Designing a minibinder for an archaeal photosystem reaction center subunit H

The target, photosystem reaction center subunit H from Archaea or possibly one domain of it, has the sequence: MLEEASQLENIEVFTPWGVSVGFITSLEVDDEKGEITSLFLEETNEKLVENGSSILIPFRWVQAVGDVVILRYFPQDIPIRSIEEQGPMAYGY

The starting design is a 92-residue minibinder: QDEEEYDFTSEADRERYVQSGINALESAAEEEGPLSAERLQQVRDAFRSALYGDLEASIEQLRRILGGYPRQARIAVTYLRALAENYLRQLQ

The site spans target strand residues E12, F14, Q63 and I70, the loop P16–G18, the turn G66–V68, and R72 and Y73. The binder meets it with helices 1 and 4 and an N-terminal loop. All structures and binding effects described here are computed predictions, not laboratory measurements. Each variant is built on the best design so far and compared with it, and mutations always refer to the binder.

Variant 1. In Q1→P + S20→A, the terminal glutamine only grazes target R60 and W61, while the helix 1 serine hydrogen-bonds to the backbone of target P16 and G18 and rests against W17. The pair is predicted to boost binding and is carried forward. P1 makes no lasting contact, and A20 keeps only the packing on target W17. A small, helix-favoring side chain may suit this spot, though the credit cannot be assigned to either mutation.

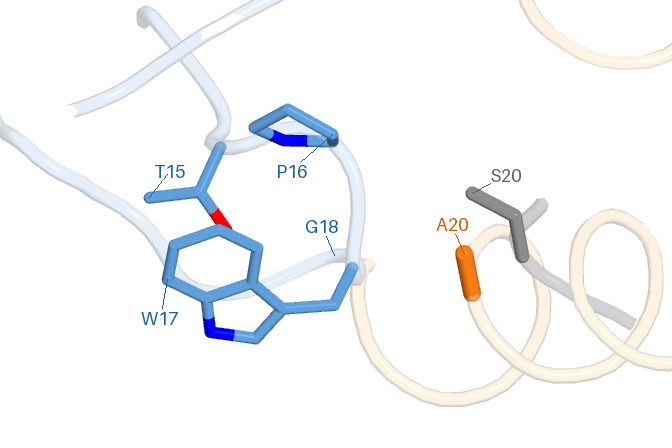
S20→A beside target P16, W17 and G18, with the old side chain in gray, the new one in orange and target residues in blue. These views use one predicted model apiece and draw its polar contacts as dashes; the description keeps to bonds found in a majority of the models.

Variant 2. Y6→D + R74→D replaces a loop tyrosine that lies on target P16 and hydrogen-bonds to its backbone, and a helix 4 arginine that leans on target D67. The variant is predicted to destabilize the complex severely, and no reliable pose emerges. Losing the ring on the proline could be responsible, as could placing an acid beside target D67.

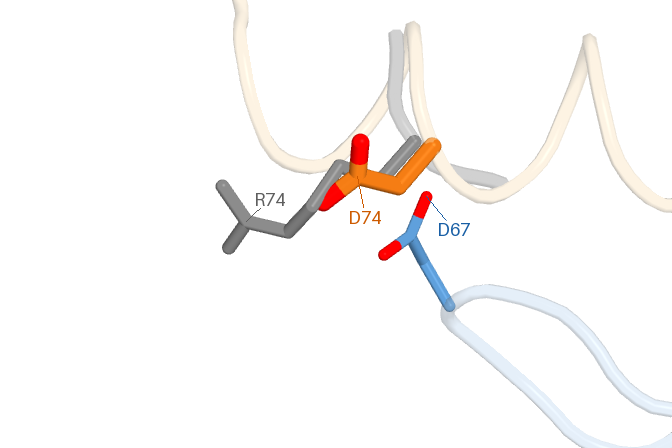
R74→D with target D67.

Variant 3. Y6→F + A20→R removes the tyrosine hydroxyl near target P16 and replaces the alanine against target W17. Binding is predicted to diminish sharply, with the binder's placement left uncertain. Phenylalanine cannot make the tyrosine's hydrogen bond, and arginine may be too long for position 20.

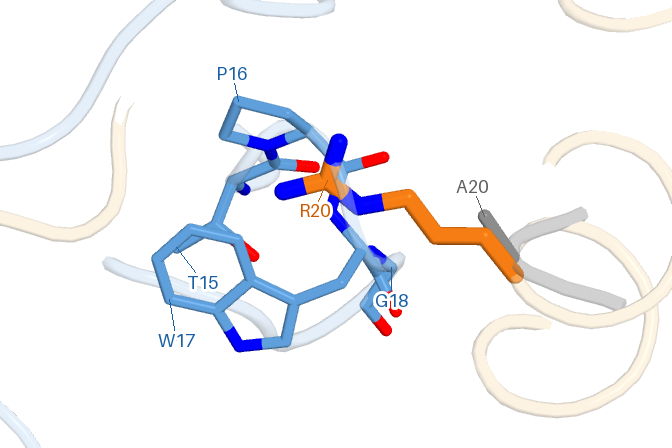
A20→R, overlaid on the earlier pose, with target P16, W17 and G18.

Variant 4. A20→L changes only the residue against target W17. This is predicted to destabilize the complex greatly, leaving no dependable pose. Leucine is nonpolar and favors helices, so size is the likely problem: helix 1 seems to pass too close to the target loop to admit it. Crowding could also account for variant 3.

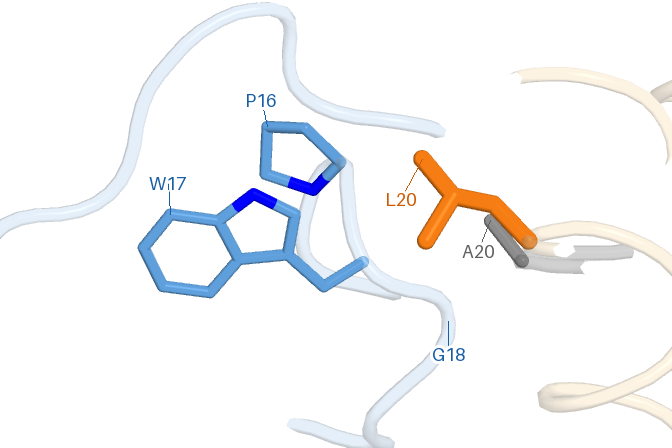
A20→L with target P16, W17 and G18.

Variant 5. In N23→Y + Y79→S, the helix 1 asparagine hydrogen-bonds to the backbone of target W17 and touches G18, and the helix 4 tyrosine sits on target I70. A large loss of binding is predicted, and the model finds no convincing arrangement. Added bulk at 23 or lost nonpolar surface at 79 could each explain it.

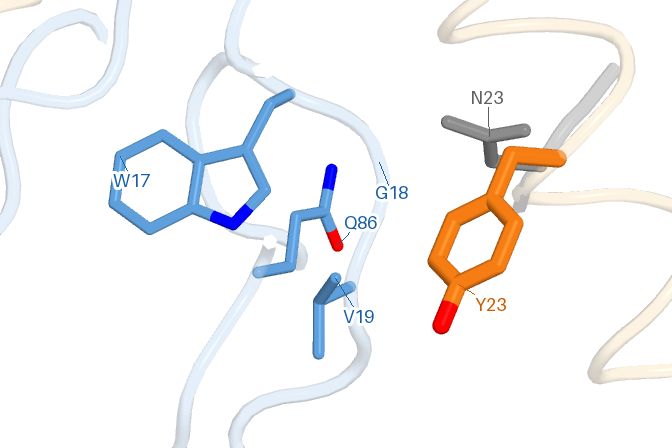
N23→Y, overlaid on the earlier pose, with target W17, G18 and V19.

Variant 6. R16→T alters a helix 1 residue with no persistent target contact. Predicted binding is essentially unchanged, and the mutation is not kept. Threonine also stays clear of the target. A salt bridge appears between binder E3 and target R60 without evident benefit.

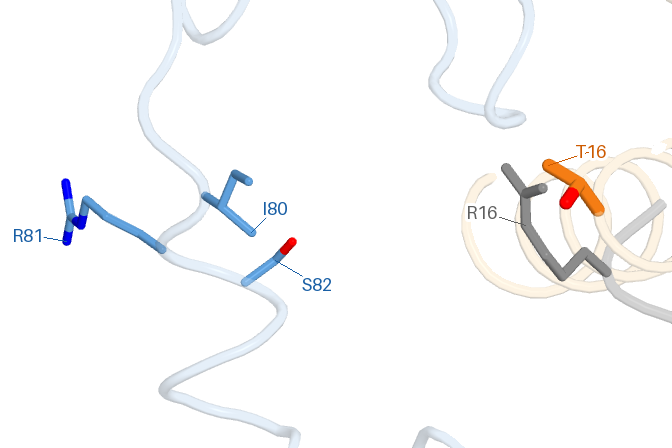
R16→T with target I80, R81 and S82.

Variant 7. Y6→E + Y79→I replaces the tyrosines on target P16 and I70, respectively. The complex is predicted to be strongly destabilized, and its geometry becomes unreliable. Flat rings may fit these surfaces better than an acid or a branched aliphatic group, but the two effects cannot be separated.

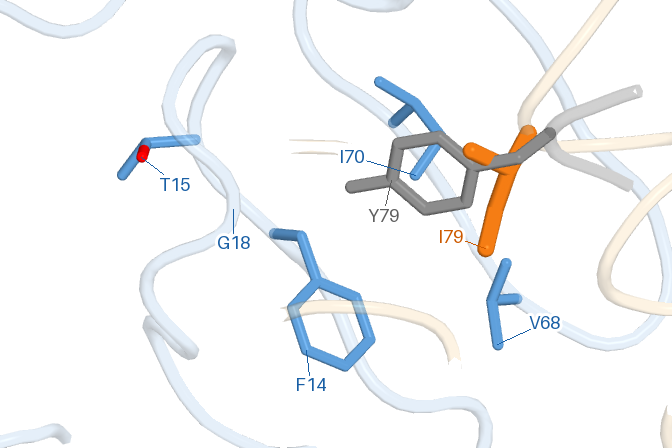
Y79→I with target F14, G18, V68 and I70.

Variant 8. F8→L + V18→I involves a loop residue that brushes target Q63 and a helix 1 residue outside the interface. Binding is predicted to stay about level, and neither mutation is retained. Neither new side chain holds a target contact, consistent with conservative changes away from the main site.

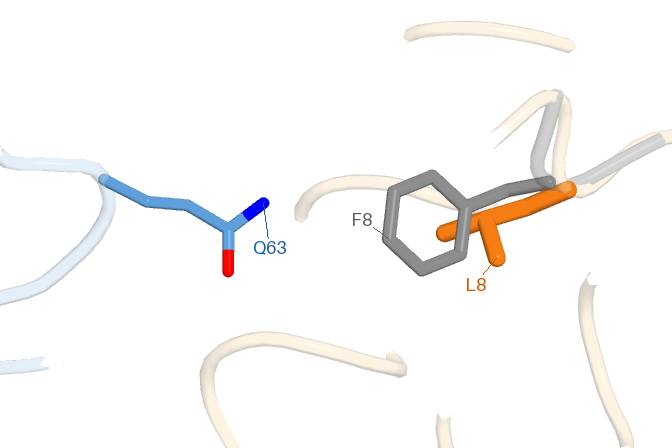
F8→L with target Q63.

Variant 9. Y79→F takes the hydroxyl off the ring on target I70. The mutation is predicted to stabilize the complex and joins the best design so far. F79 now reaches target F14 as well as I70, and this hydrophobic patch probably prefers a ring with no polar group to bury. The binder's N-terminal loop also gains contacts: E3 and E4 form salt bridges with target R60 and R72, and E5 meets target P16.

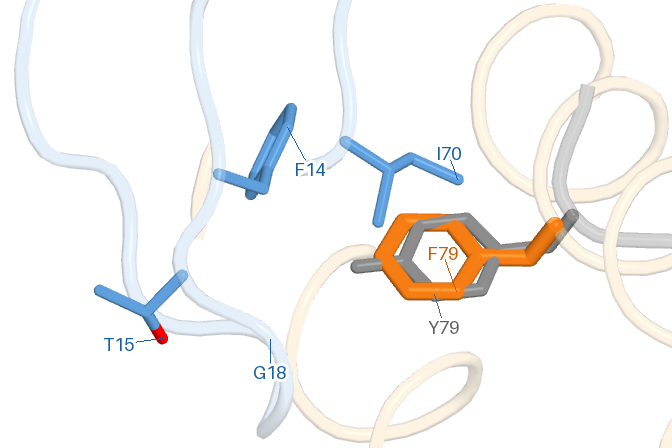
Y79→F with target F14, G18 and I70.

Variant 10. N86→R lengthens a helix 4 residue that touches target Q63. It is predicted to diminish binding. The arginine still touches Q63 but brings its positive charge near target R72, so repulsion is a plausible cause. Also lost are binder E3's salt bridge to target R60, binder E5's backbone hydrogen bond to target R72, and binder Y17's hydrogen bond to target Q63.

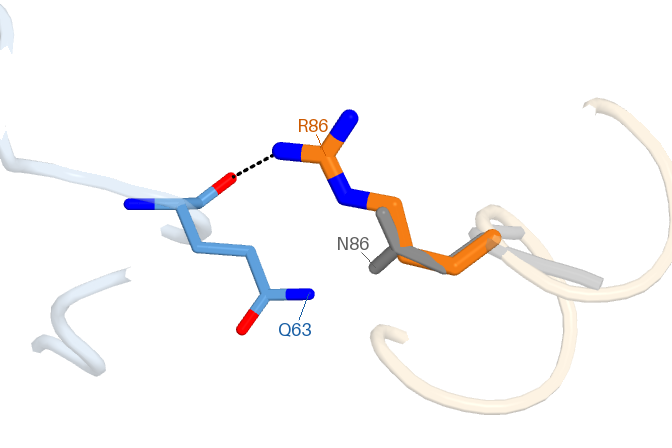
N86→R with target Q63, the earlier binder overlaid on the new pose.

Variant 11. A20→G + S27→G removes two helix 1 side chains: the methyl against target W17, and a serine that hydrogen-bonds to target E12 and touches F14. Predicted binding falls steeply. G20 merely skims the target loop, G27 has no stable contact, and binder E4 and E5 lose contacts with target R72 and P16. Besides giving up packing, two glycines probably loosen the helix.

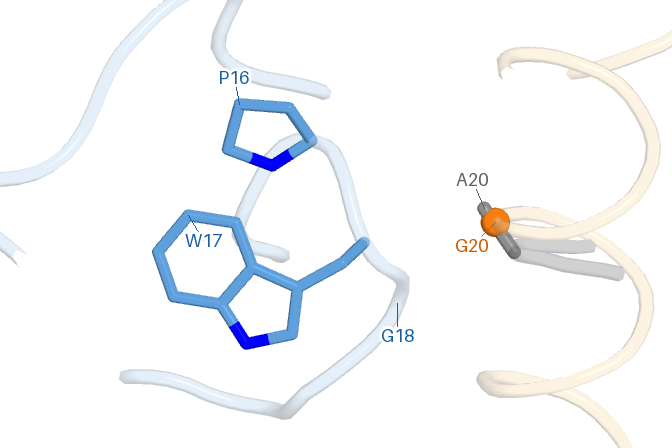
A20→G with target P16, W17 and G18.

Variant 12. E4→F + Y17→A replaces the loop glutamate paired with target R72 and the helix 1 tyrosine hydrogen-bonded to target Q63. The pair is predicted to destabilize the complex markedly. F4 lies against target P16, Q63 and R72, but A17 touches nothing steadily, the pose shifts, and binder E3 and E5 lose contacts. The new packing apparently does not make up for the lost polar interactions.

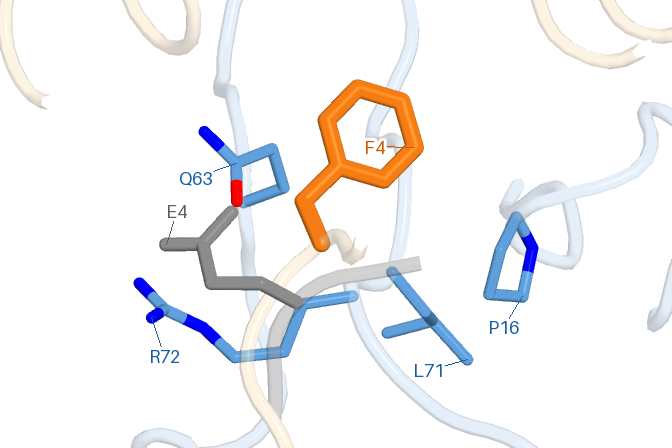
E4→F with target P16, Q63 and R72.

Variant 13. P1→G + V18→I changes two residues that have no regular contact with the target. The variant is predicted to boost binding and becomes the best design so far. Both positions remain out of contact. Binder E5 takes over the salt bridge to target R72 from E4 and leaves target P16, while binder E3 releases target R60. These exchanges do not clearly explain the gain. A more flexible terminus may help, but neither mutation is tested alone.

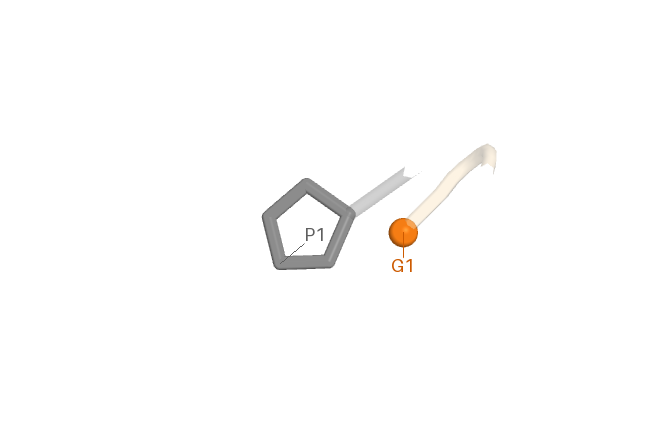
P1→G, with no target residue near enough to be drawn.

Variant 14. N23→H + N86→S replaces the asparagine bonded to the backbone of target W17 and another that now barely reaches target Q63. The predicted effect on binding is negligible, and the pair is set aside. H23 loses the hydrogen bond but contacts target G18 and V19, S86 hydrogen-bonds to target Q63, and binder E5 loses its packing on target R72. Gains and losses may cancel.

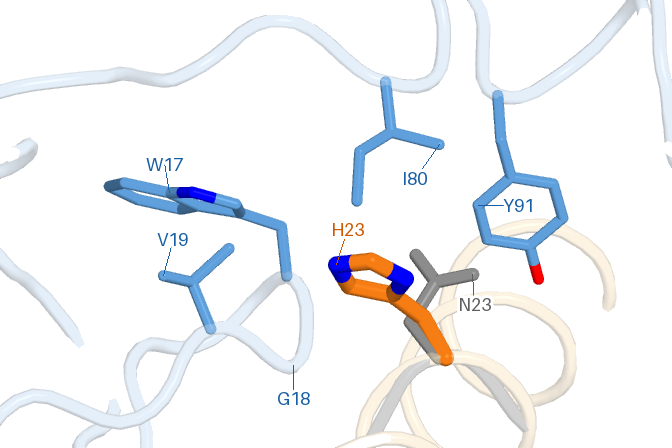
N23→H with target W17, G18 and V19, the earlier binder overlaid on the new pose.

Variant 15. In E5→D + T78→N, the glutamate packs and ion-pairs with target R72, and the helix 4 threonine hydrogen-bonds to the backbone of target D67 while touching V68 and I70. The complex is predicted to be destabilized. Both polar interactions survive, but D5 no longer packs against R72, and N78 trades contact with I70 for D67. The lost nonpolar contact is a likely cost.

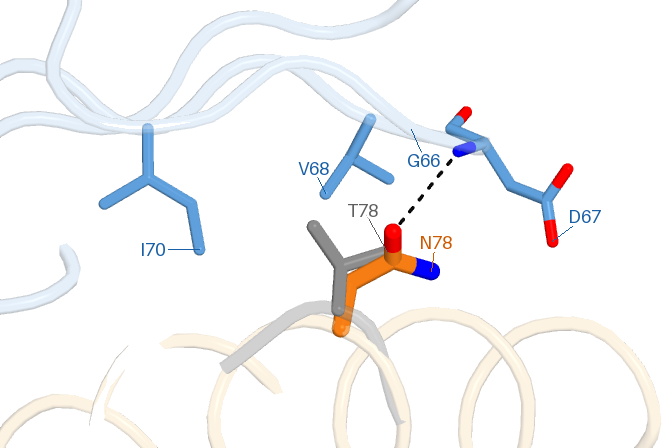
T78→N with target D67, V68 and I70.

Variant 16. Y17→S + F79→W changes a tyrosine now only lightly touching target Q63 and I70, and the phenylalanine on target F14 and I70. Binding is predicted to diminish greatly. S17 makes no steady contact. W79 spreads onto target P16 and G18, while binder Y6 loses both its packing and its hydrogen bond at P16. The larger ring may displace Y6, although the serine could also contribute.

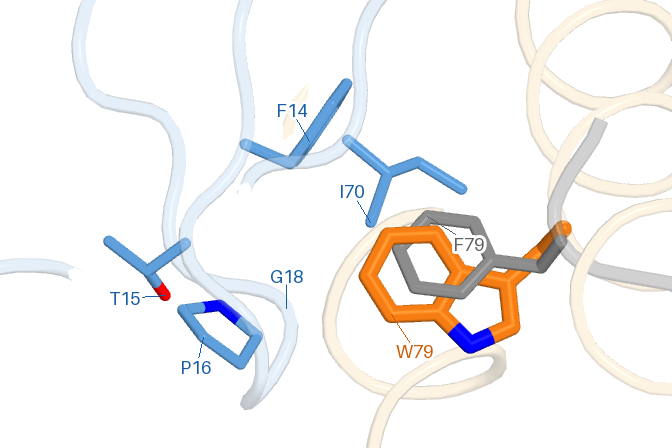
F79→W with target F14, P16, G18 and I70.

Variant 17. D2→P + E3→P replaces two acidic loop residues, the first grazing target Y73 and the second free of lasting contacts. Predicted binding hardly moves, and the pair is not adopted. P2 lies against target R60, W61, R72 and Y73, and P3 against Y73, while binder E4 replaces E5 as the partner of R72. More contact from this apparently mobile tail brings no clear advantage.

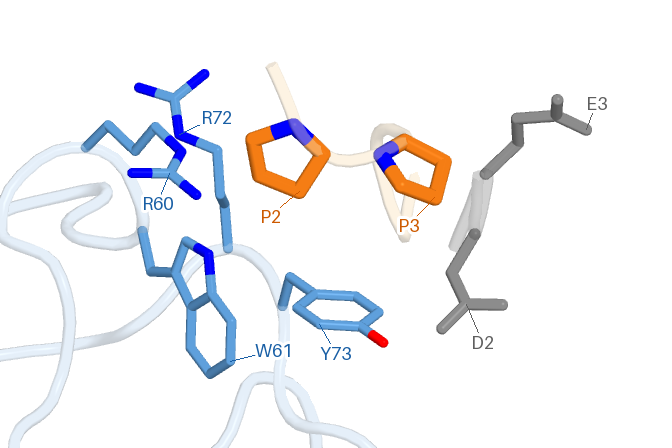
D2→P + E3→P with target R60, W61, R72 and Y73, the earlier binder overlaid on the new pose.

The best design overall is variant 13, which differs from the start by Q1→G + V18→I + S20→A + Y79→F. It is predicted to bind far better than the starting design, with a confidently modelled interface. Its sequence is: GDEEEYDFTSEADRERYIQAGINALESAAEEEGPLSAERLQQVRDAFRSALYGDLEASIEQLRRILGGYPRQARIAVTFLRALAENYLRQLQ

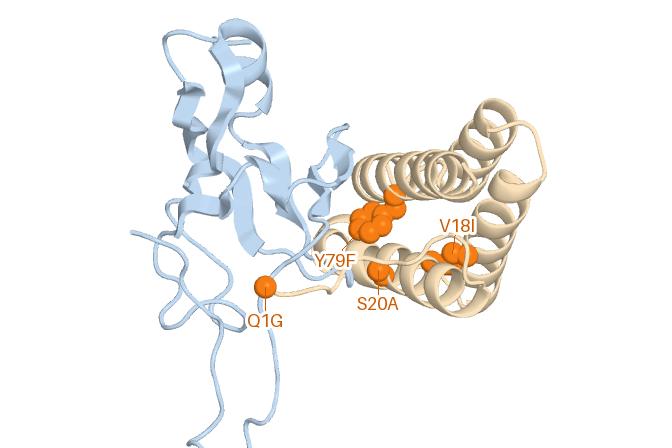
The final complex, with the target in pale blue, the binder in pale orange and side chains that differ from the start as orange spheres.

Against this target, the predictions favor a close fit to the hydrophobic patch at F14 and I70 and to the P16–G18 loop. On binder helix 4, the patch is best served by phenylalanine at 79, alongside I75 and a T78 that combines packing with a hydrogen bond to the target backbone. On helix 1, they favor a small residue such as alanine at 20, with A24 close against target F14 and G18. Binder N23 bonds to the loop backbone, though histidine is tolerated there together with S86.

Around this core, the favored design keeps binder Y6 on target P16, S27 and R71 on target E12, R74 beside target D67, and E5 paired with target R72. Every variant replacing Y6 or Y17 is predicted to bind much less well, although each carries a second mutation. The predictions argue most directly against bulk at binder position 20 and arginine at 86. With less certainty, they disfavor glycines at 20 and 27, an acid at 74, asparagine at 78 combined with aspartate at 5, and serine, isoleucine or tryptophan at 79.